The binder covers a surface of β-strands and adjoining loops on a polymer-forming cytoskeletal protein from a Deltaproteobacteria bacterium. This surface mixes phenylalanine, valine, alanine and threonine side chains with several charged ones. The binder is a nanobody (VHH) that meets it with all three CDR loops and part of its framework.

Target sequence: MRFWKKNSHSNHGATSVIDHGCDAQGRLSFVGTVAMNGKFQGEVFSADTLYLGAHGEIEAEVRVTVGIISGEVKGNITGGERIELSRTARIFGNIVTPVLVLEEGAVFDGQCKTSRQNGGESE

Starting nanobody sequence: QVQLQESGGGLVQAGGSLRLSCAASAANFSDYLMGWYRQAPGKERAAAAAAESEDRTVAADSVKGRFTISRDNAKNTVYLQMNSLKPEDTAVYYCAAFDFGDHPGHYWGQGTQVTVSS

Predicted complex (target, then binder):
């Protein structure tokens, strides 16, 4: 099953997409900064930032540019720039990202590879 | 290594349309998530639209229904069709490519200016 949700416009913060009490499955793609606090199974893609709240539970392949994770992920996470695991995070799977920030208290059961692709960024 | 070249920007009146193009020099172009970002004066750069594949795309709520991203993997090209343009769409528009493989990374074009006059 595919699941599509409109990203809400936000000037100053994250927009909630899957709230506490929701249980969904499929493929979720978004742009902009988005927060998830419910249950989701499948795949998550974003060219931008995902906040996974402390009550969020994702069983998915996660590919985002920045991931700020306070909830549970069962599956692999690829971060294009940075993955941050807050003290309540519970990760069961592998992480590939140039930068991993791990706060005291986070649970990470898997392998982490931190590498940056050879090539220039013009800025 | 990926190089991106944007084209199609310019000056347009409110209500008008523009089509941006981005040519990519990349092996395995179809493996990249492609996106269009924009940076308005005094604002942070923000995503307008992204394409995971020719069939899977997403747009920001602020442009949904007006902007359409598409990609042609055979031509290593991504497009942004911008309709019903508003003055608040004025920004530098950047093409971006995102590699989520074994060596994650981002590639950016130089940007193209879009100016929407009242």
């Amino acid at each position: 099953m595919r699941f599509w949700k409109k990203n809400s416009h936000s000037n100053h913060g994250a927009t909630s997409v899957i709230d506490h009490g929701c249980d969904a499955q499929g493929r979720l793609s978004f742009v902009g900064t988005v927060a998830m606090n419910g249950k989701f199974q499948g795949e998550v893609f974003s060219a931008d930032t995902l906040y996974l709240g402390a009550h969020g539970e994702i069983e998915a392949e996660v590919r985002v540019t920045v991931g700020i994770i306070s909830g549970e992920v069962k599956g692999n996470i690829t971060g294009g720039e940075r993955i941050e695991l807050s003290r309540t995070a519970r990760i069961f799977g592998n992480i590939v990202t140039p930068v991993l920030v791990l706060e005291e208290g986070a649970v990470f059961d898997g392998q982490c590879k931190t590498s940056r692709q050879n090539g220039g960024e013009s800025e | 290594q990926v190089q991106l070249q944007e084209s199609g920007g310019g000056l347009v009146q409110a209500g008008g349309s523009l089509r941006l193009s981005c040519a990519a020099s990349a092996a395995n172009f179809s493996d990249y998530l492609m996106g269009w970002y924009r940076q308005a004066p005094g604002k942070e750069r923000a995503a307008a639209a992204a394409a995971e594949s020719e069939d899977r795309t997403v747009a920001a709520d602020s442009v949904k229904g007006r902007f359409t991203i598409s990609r042609d993997n055979a031509k290593n090209t991504v497009y942004l069709q911008m309709n019903s343009l508003k003055p608040e769409d004025t920004a530098v528009y950047y093409c971006a490519a995102f590699d989520f493989g074994d060596h994650p990374g981002h590639y950016w074009g130089q940007g193209t200016q879009v100016t929407v006059s009242s």

Residues are numbered sequentially along each chain, not by an antibody scheme. All structures and binding changes are computed from modelled interfaces, and none is measured. Each design mutates the current lead, which is initially the starting nanobody.

## Design 1: His106→Ile

His106 in CDR3 lies against target Thr65 and Glu81 and hydrogen-bonds to the latter. With His106→Ile, predicted binding improves greatly, and this design becomes the current lead.

Isoleucine keeps both neighbours and adds target Gly80. Close nonpolar packing is probably worth more here than the lost hydrogen bond. Contacts also shift elsewhere: binder Glu52, for example, trades a salt bridge with target Arg27 for a hydrogen bond to Ser29.

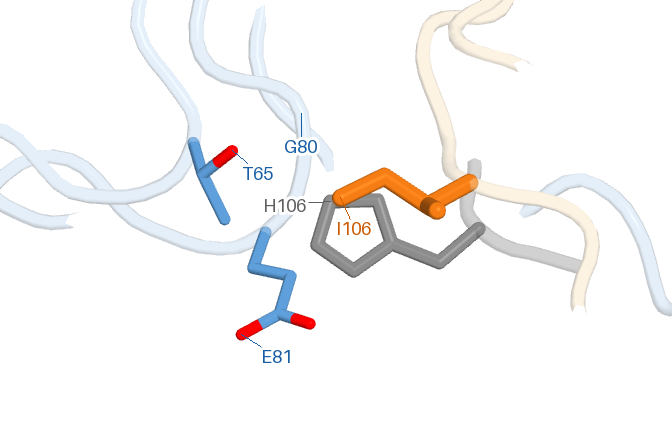
His106→Ile is shown with the old side chain in gray, the new one in orange, and target Thr65, Gly80 and Glu81 in blue. Only one of the repeated predictions is pictured each time, with dashes for its possible hydrogen bonds; some don't hold up in repeat predictions, and the text doesn't count them.

## Design 2: Gly105→Gln

Gly105 in CDR3 only grazes target Gly80 and Gln117. The Gly105→Gln variant is a stronger predicted binder than the current lead and replaces it.

Glutamine merely brushes target Gly80, so direct contacts do not explain the gain. Replacing a flexible glycine may steady the loop.

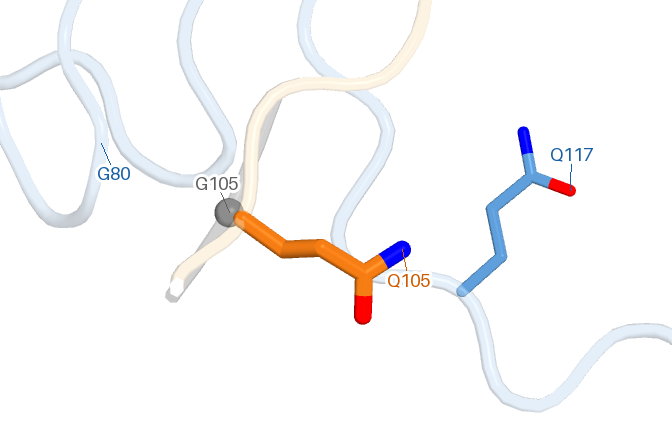
Gly105→Gln is shown with target Gly80 and Gln117.

## Design 3: Leu33→Pro

In the current lead, Leu33 of CDR1 rests on target Phe45. Leu33→Pro seems to enhance modelled affinity and is carried forward with the earlier mutations.

Proline meets the same ring, leaving the cause uncertain. Its constrained backbone may help hold CDR1 in a suitable shape.

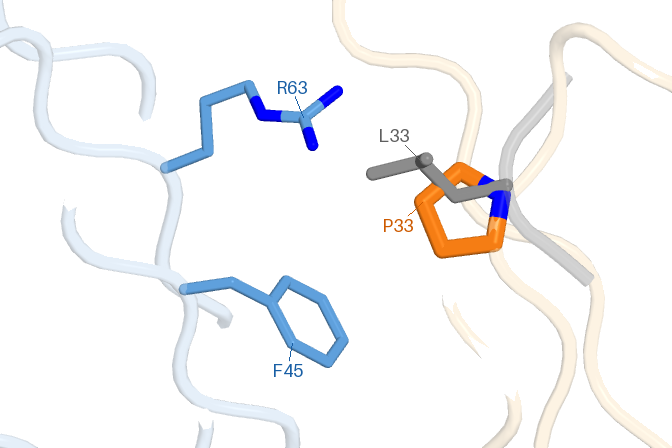
Leu33→Pro is shown with target Phe45 and Arg63.

## Design 4: Asp102→Glu

Asp102 in CDR3 makes marginal contact with target Val96 and Lys113. On this prediction, Asp102→Glu would make binding essentially no different, and the current lead stands.

Glutamate also reaches target Ser115, but all its contacts remain faint. A longer side chain of the same charge apparently adds little at this edge.

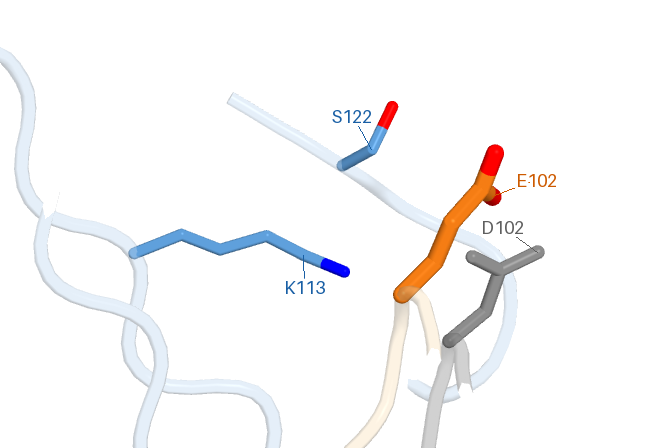
Asp102→Glu is shown with target Lys113 and Ser122.

## Design 5: Phe98→His

Phe98 in CDR3 sits against target Phe45 and Ala47. With Phe98→His, computed binding stays about level with the current lead, so phenylalanine is retained.

Histidine keeps the contact with target Ala47 but not Phe45. A smaller, more polar aromatic ring appears sufficient.

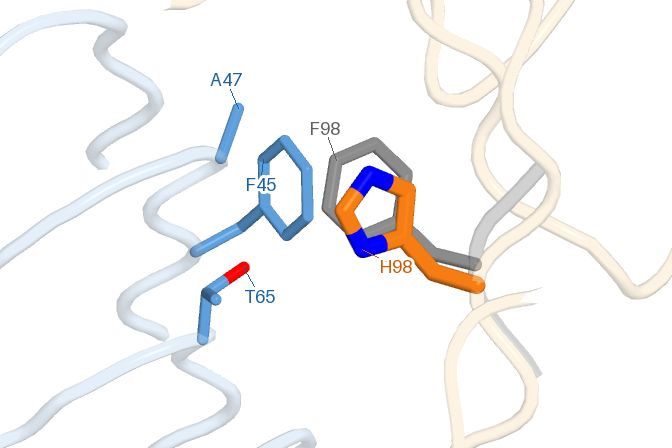
Phe98→His is shown with target Phe45, Ala47 and Thr65.

## Design 6: Pro104→Tyr

Pro104 in CDR3 nestles against target Thr78 and Val96. Set against the current lead, the Pro104→Tyr variant is a much weaker predicted binder and is dropped.

Tyrosine retains target Val96 but loses Thr78, and binder Phe100 parts from target Val64. The large ring may not fit without displacing the loop.

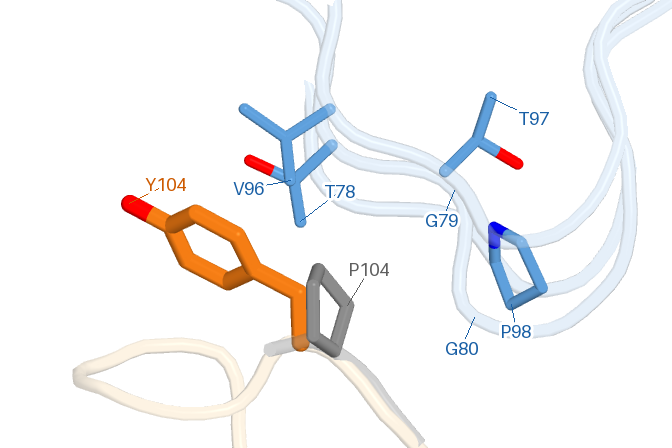
Pro104→Tyr is shown with target Thr78, Gly79, Gly80, Val96, Thr97 and Pro98.

## Design 7: Phe98→Asp

Phe98→Asp puts a short acidic side chain in place of the CDR3 ring that contacts target Phe45 and Ala47. It seems to diminish modelled affinity sharply and is not kept.

Aspartate only skims target Phe45 and Thr65. Since histidine is tolerated, the likely costs are the loss of packing against target Ala47 and a charge beside nonpolar surface.

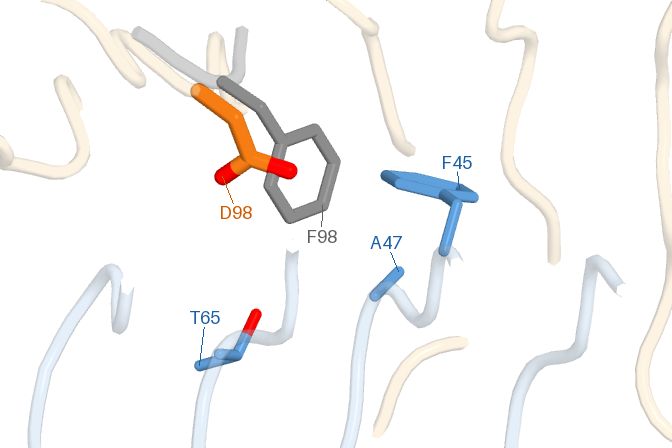
Phe98→Asp is shown with target Phe45, Ala47 and Thr65.

## Design 8: Pro104→Leu

Pro104→Leu exchanges the CDR3 proline beside target Thr78 and Val96 for a longer aliphatic residue. On this prediction, binding would be far weaker, so the current lead stays.

Leucine touches target Val96, Thr97 and Pro98, while binder Ala50 and Phe98 both lose target Phe45. The extra bulk may shift the nanobody enough to loosen distant contacts.

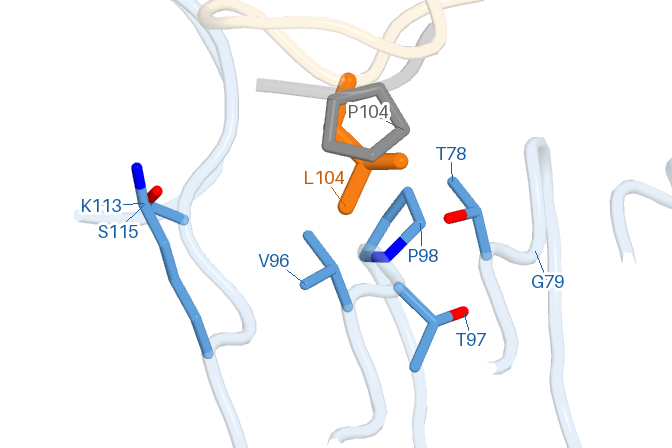
Pro104→Leu is shown with target Thr78, Gly79, Val96, Thr97, Pro98, Lys113 and Ser115.

## Design 9: Ala59→Leu

Ala59 in CDR2 is just within reach of target Val31. With Ala59→Leu, predicted binding is largely unchanged from the current lead, and the mutation is not adopted.

Leucine still only grazes target Val31, suggesting a peripheral position. A new salt bridge between binder Arg45 and target Glu81 brings no evident net benefit.

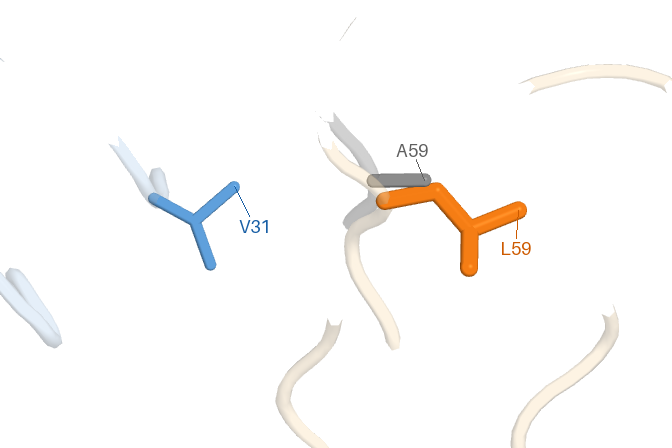
Ala59→Leu is shown with target Val31.

## Design 10: Ile106→Ser

Ile106 in CDR3 covers target Thr65, Gly80 and Glu81. The Ile106→Ser variant is computed to be a far weaker binder than the current lead, which keeps isoleucine.

Serine makes no consistent contact with the target. Binder Ala47 also loses its backbone hydrogen bond to target Asp48, and binder Phe98 loses target Phe45. A small polar side chain probably cannot fill the space that isoleucine occupies.

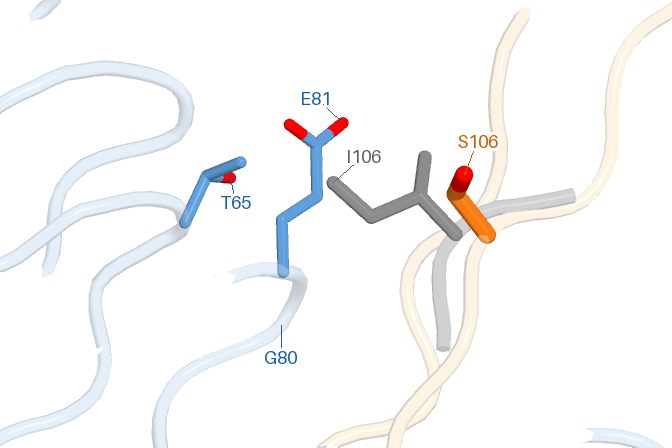
Ile106→Ser is shown with target Thr65, Gly80 and Glu81.

## Design 11: Ala50→Met

Ala50 in CDR2 abuts target Phe45. Ala50→Met seems to reduce predicted affinity and is set aside.

Methionine reaches target Val31 and Ala47 as well as Phe45. However, binder Tyr37, Val58 and Phe98 lose their packing against target Ala47, Phe30 and Phe45, respectively. The longer side chain likely acts as a wedge between closely fitted surfaces.

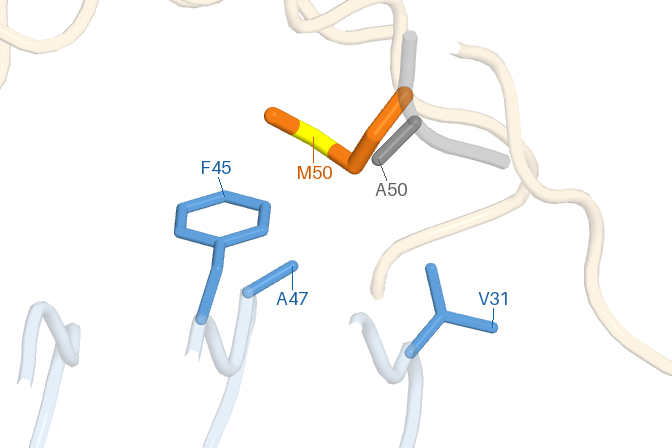
Ala50→Met is shown with target Val31, Phe45 and Ala47.

## Design 12: Pro104→Ile

Pro104→Ile places a β-branched residue where the CDR3 proline meets target Thr78 and Val96. Binding is expected to be much weaker, and the current lead is retained.

Isoleucine preserves both contacts and adds target Gly80 and Pro98, yet binder Ala50 and Phe98 again separate from target Phe45. As with leucine, added local bulk appears to spoil the wider fit.

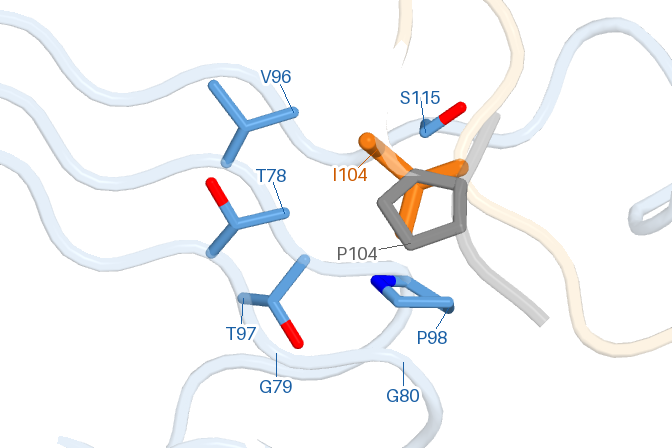
Pro104→Ile is shown with target Thr78, Gly79, Gly80, Val96, Thr97, Pro98 and Ser115.

## Design 13: Arg56→Glu

Arg56 in CDR2 lies alongside target Arg27, bringing positive charges close together. With Arg56→Glu, modelled binding remains about the same, so the current lead stands.

Glutamate keeps the contact and forms a salt bridge with target Arg27. Water may screen these charges, or the cost of desolvating them may offset their attraction.

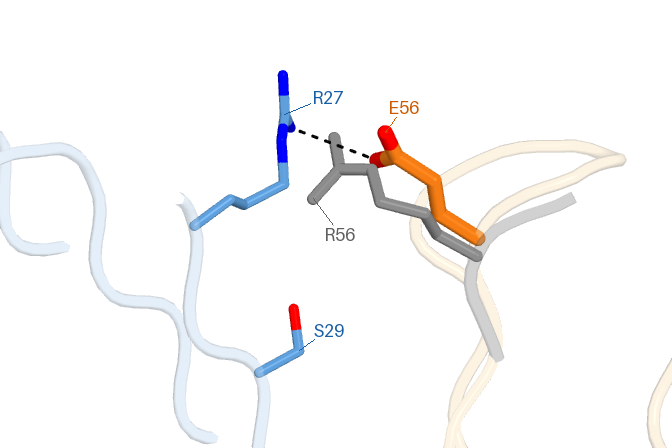
Arg56→Glu is shown with target Arg27 and Ser29.

## Design 14: Phe100→His

Phe100 in CDR3 sits among target Phe45, Arg63, Val64 and Thr78. The Phe100→His variant is a much weaker predicted binder than the current lead and is discarded.

Histidine keeps these neighbours except Val64. Elsewhere, binder Ala50 loses target Phe45, binder Ile106 loses target Gly80, and the salt bridge from binder Glu52 to target Arg63 breaks. Unlike binder position 98, this site seems to need the larger, more hydrophobic ring.

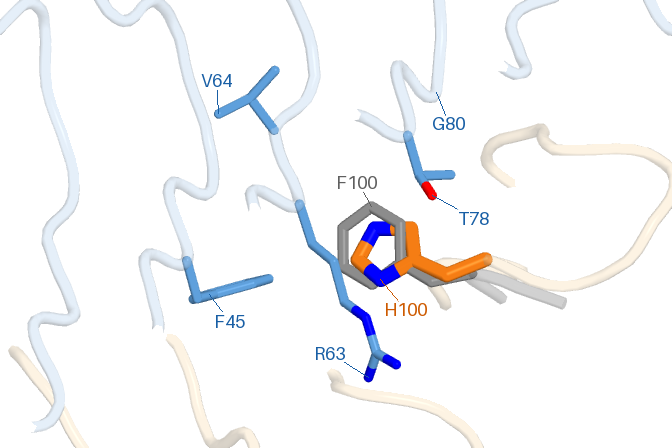
Phe100→His is shown with target Phe45, Arg63, Val64, Thr78 and Gly80.

## Design 15: Pro104→Ala

Pro104→Ala leaves a methyl group where the CDR3 proline ring touches target Thr78 and Val96. On this prediction, binding would be little different, and proline stays.

Alanine contacts only target Val96. Neither the proline ring nor its contact with target Thr78 therefore appears essential, which points to size as the problem with tyrosine, leucine and isoleucine.

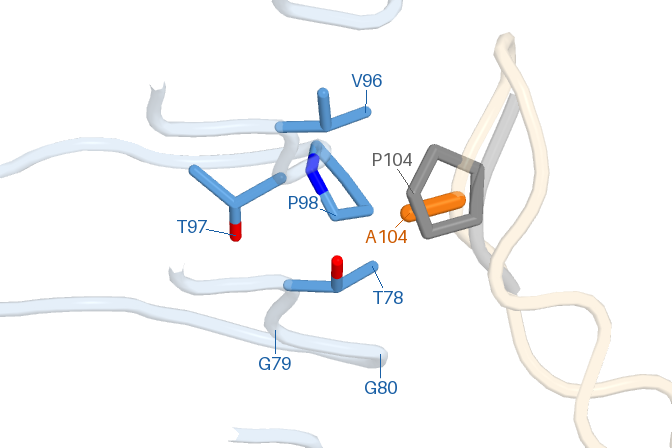
Pro104→Ala is shown with target Thr78, Gly79, Gly80, Val96, Thr97 and Pro98.

## Final design and target preferences

The best design overall is Design 3, carrying Leu33→Pro/Gly105→Gln/His106→Ile. Its predicted binding is far better than that of the starting nanobody, and its interface is modelled with confidence.

Final sequence: QVQLQESGGGLVQAGGSLRLSCAASAANFSDYPMGWYRQAPGKERAAAAAAESEDRTVAADSVKGRFTISRDNAKNTVYLQMNSLKPEDTAVYYCAAFDFGDHPQIYWGQGTQVTVSS

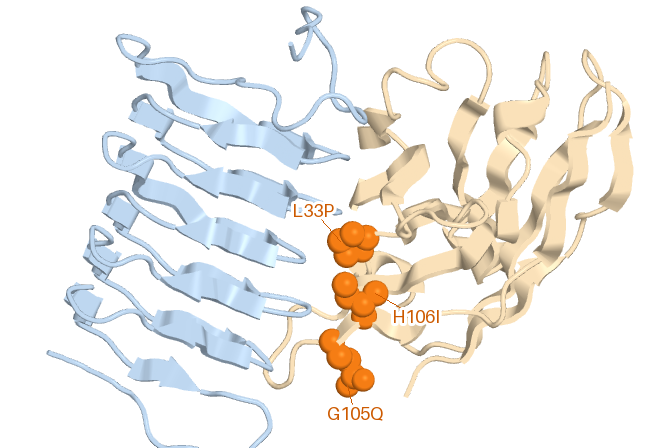
The final complex is shown with the target in pale blue, the binder in pale orange, and the Leu33→Pro/Gly105→Gln/His106→Ile side chains as orange spheres.

The predictions favor an interface carried largely by nonpolar packing from CDR3. Binder position 100 prefers phenylalanine to histidine against target Phe45, Arg63, Val64 and Thr78, whereas binder position 98 accepts either ring over target Ala47. Binder position 106 favors a branched hydrophobic side chain across target Thr65, Gly80 and Glu81. Binder Pro33 and Gln105 also help, possibly through loop shape. Framework Tyr37 and Ala47 supply hydrogen bonds whose importance is untested.

The predictions also favor compact residues where the fit appears tight: alanine at binder position 50, and proline or alanine at 104. The mutations tried at binder positions 56, 59 and 102 offer little, even when a salt bridge forms. The features to avoid in the binder are bulk at 50 or 104, a short acidic residue at 98, a smaller polar ring at 100, and a small polar residue at 106.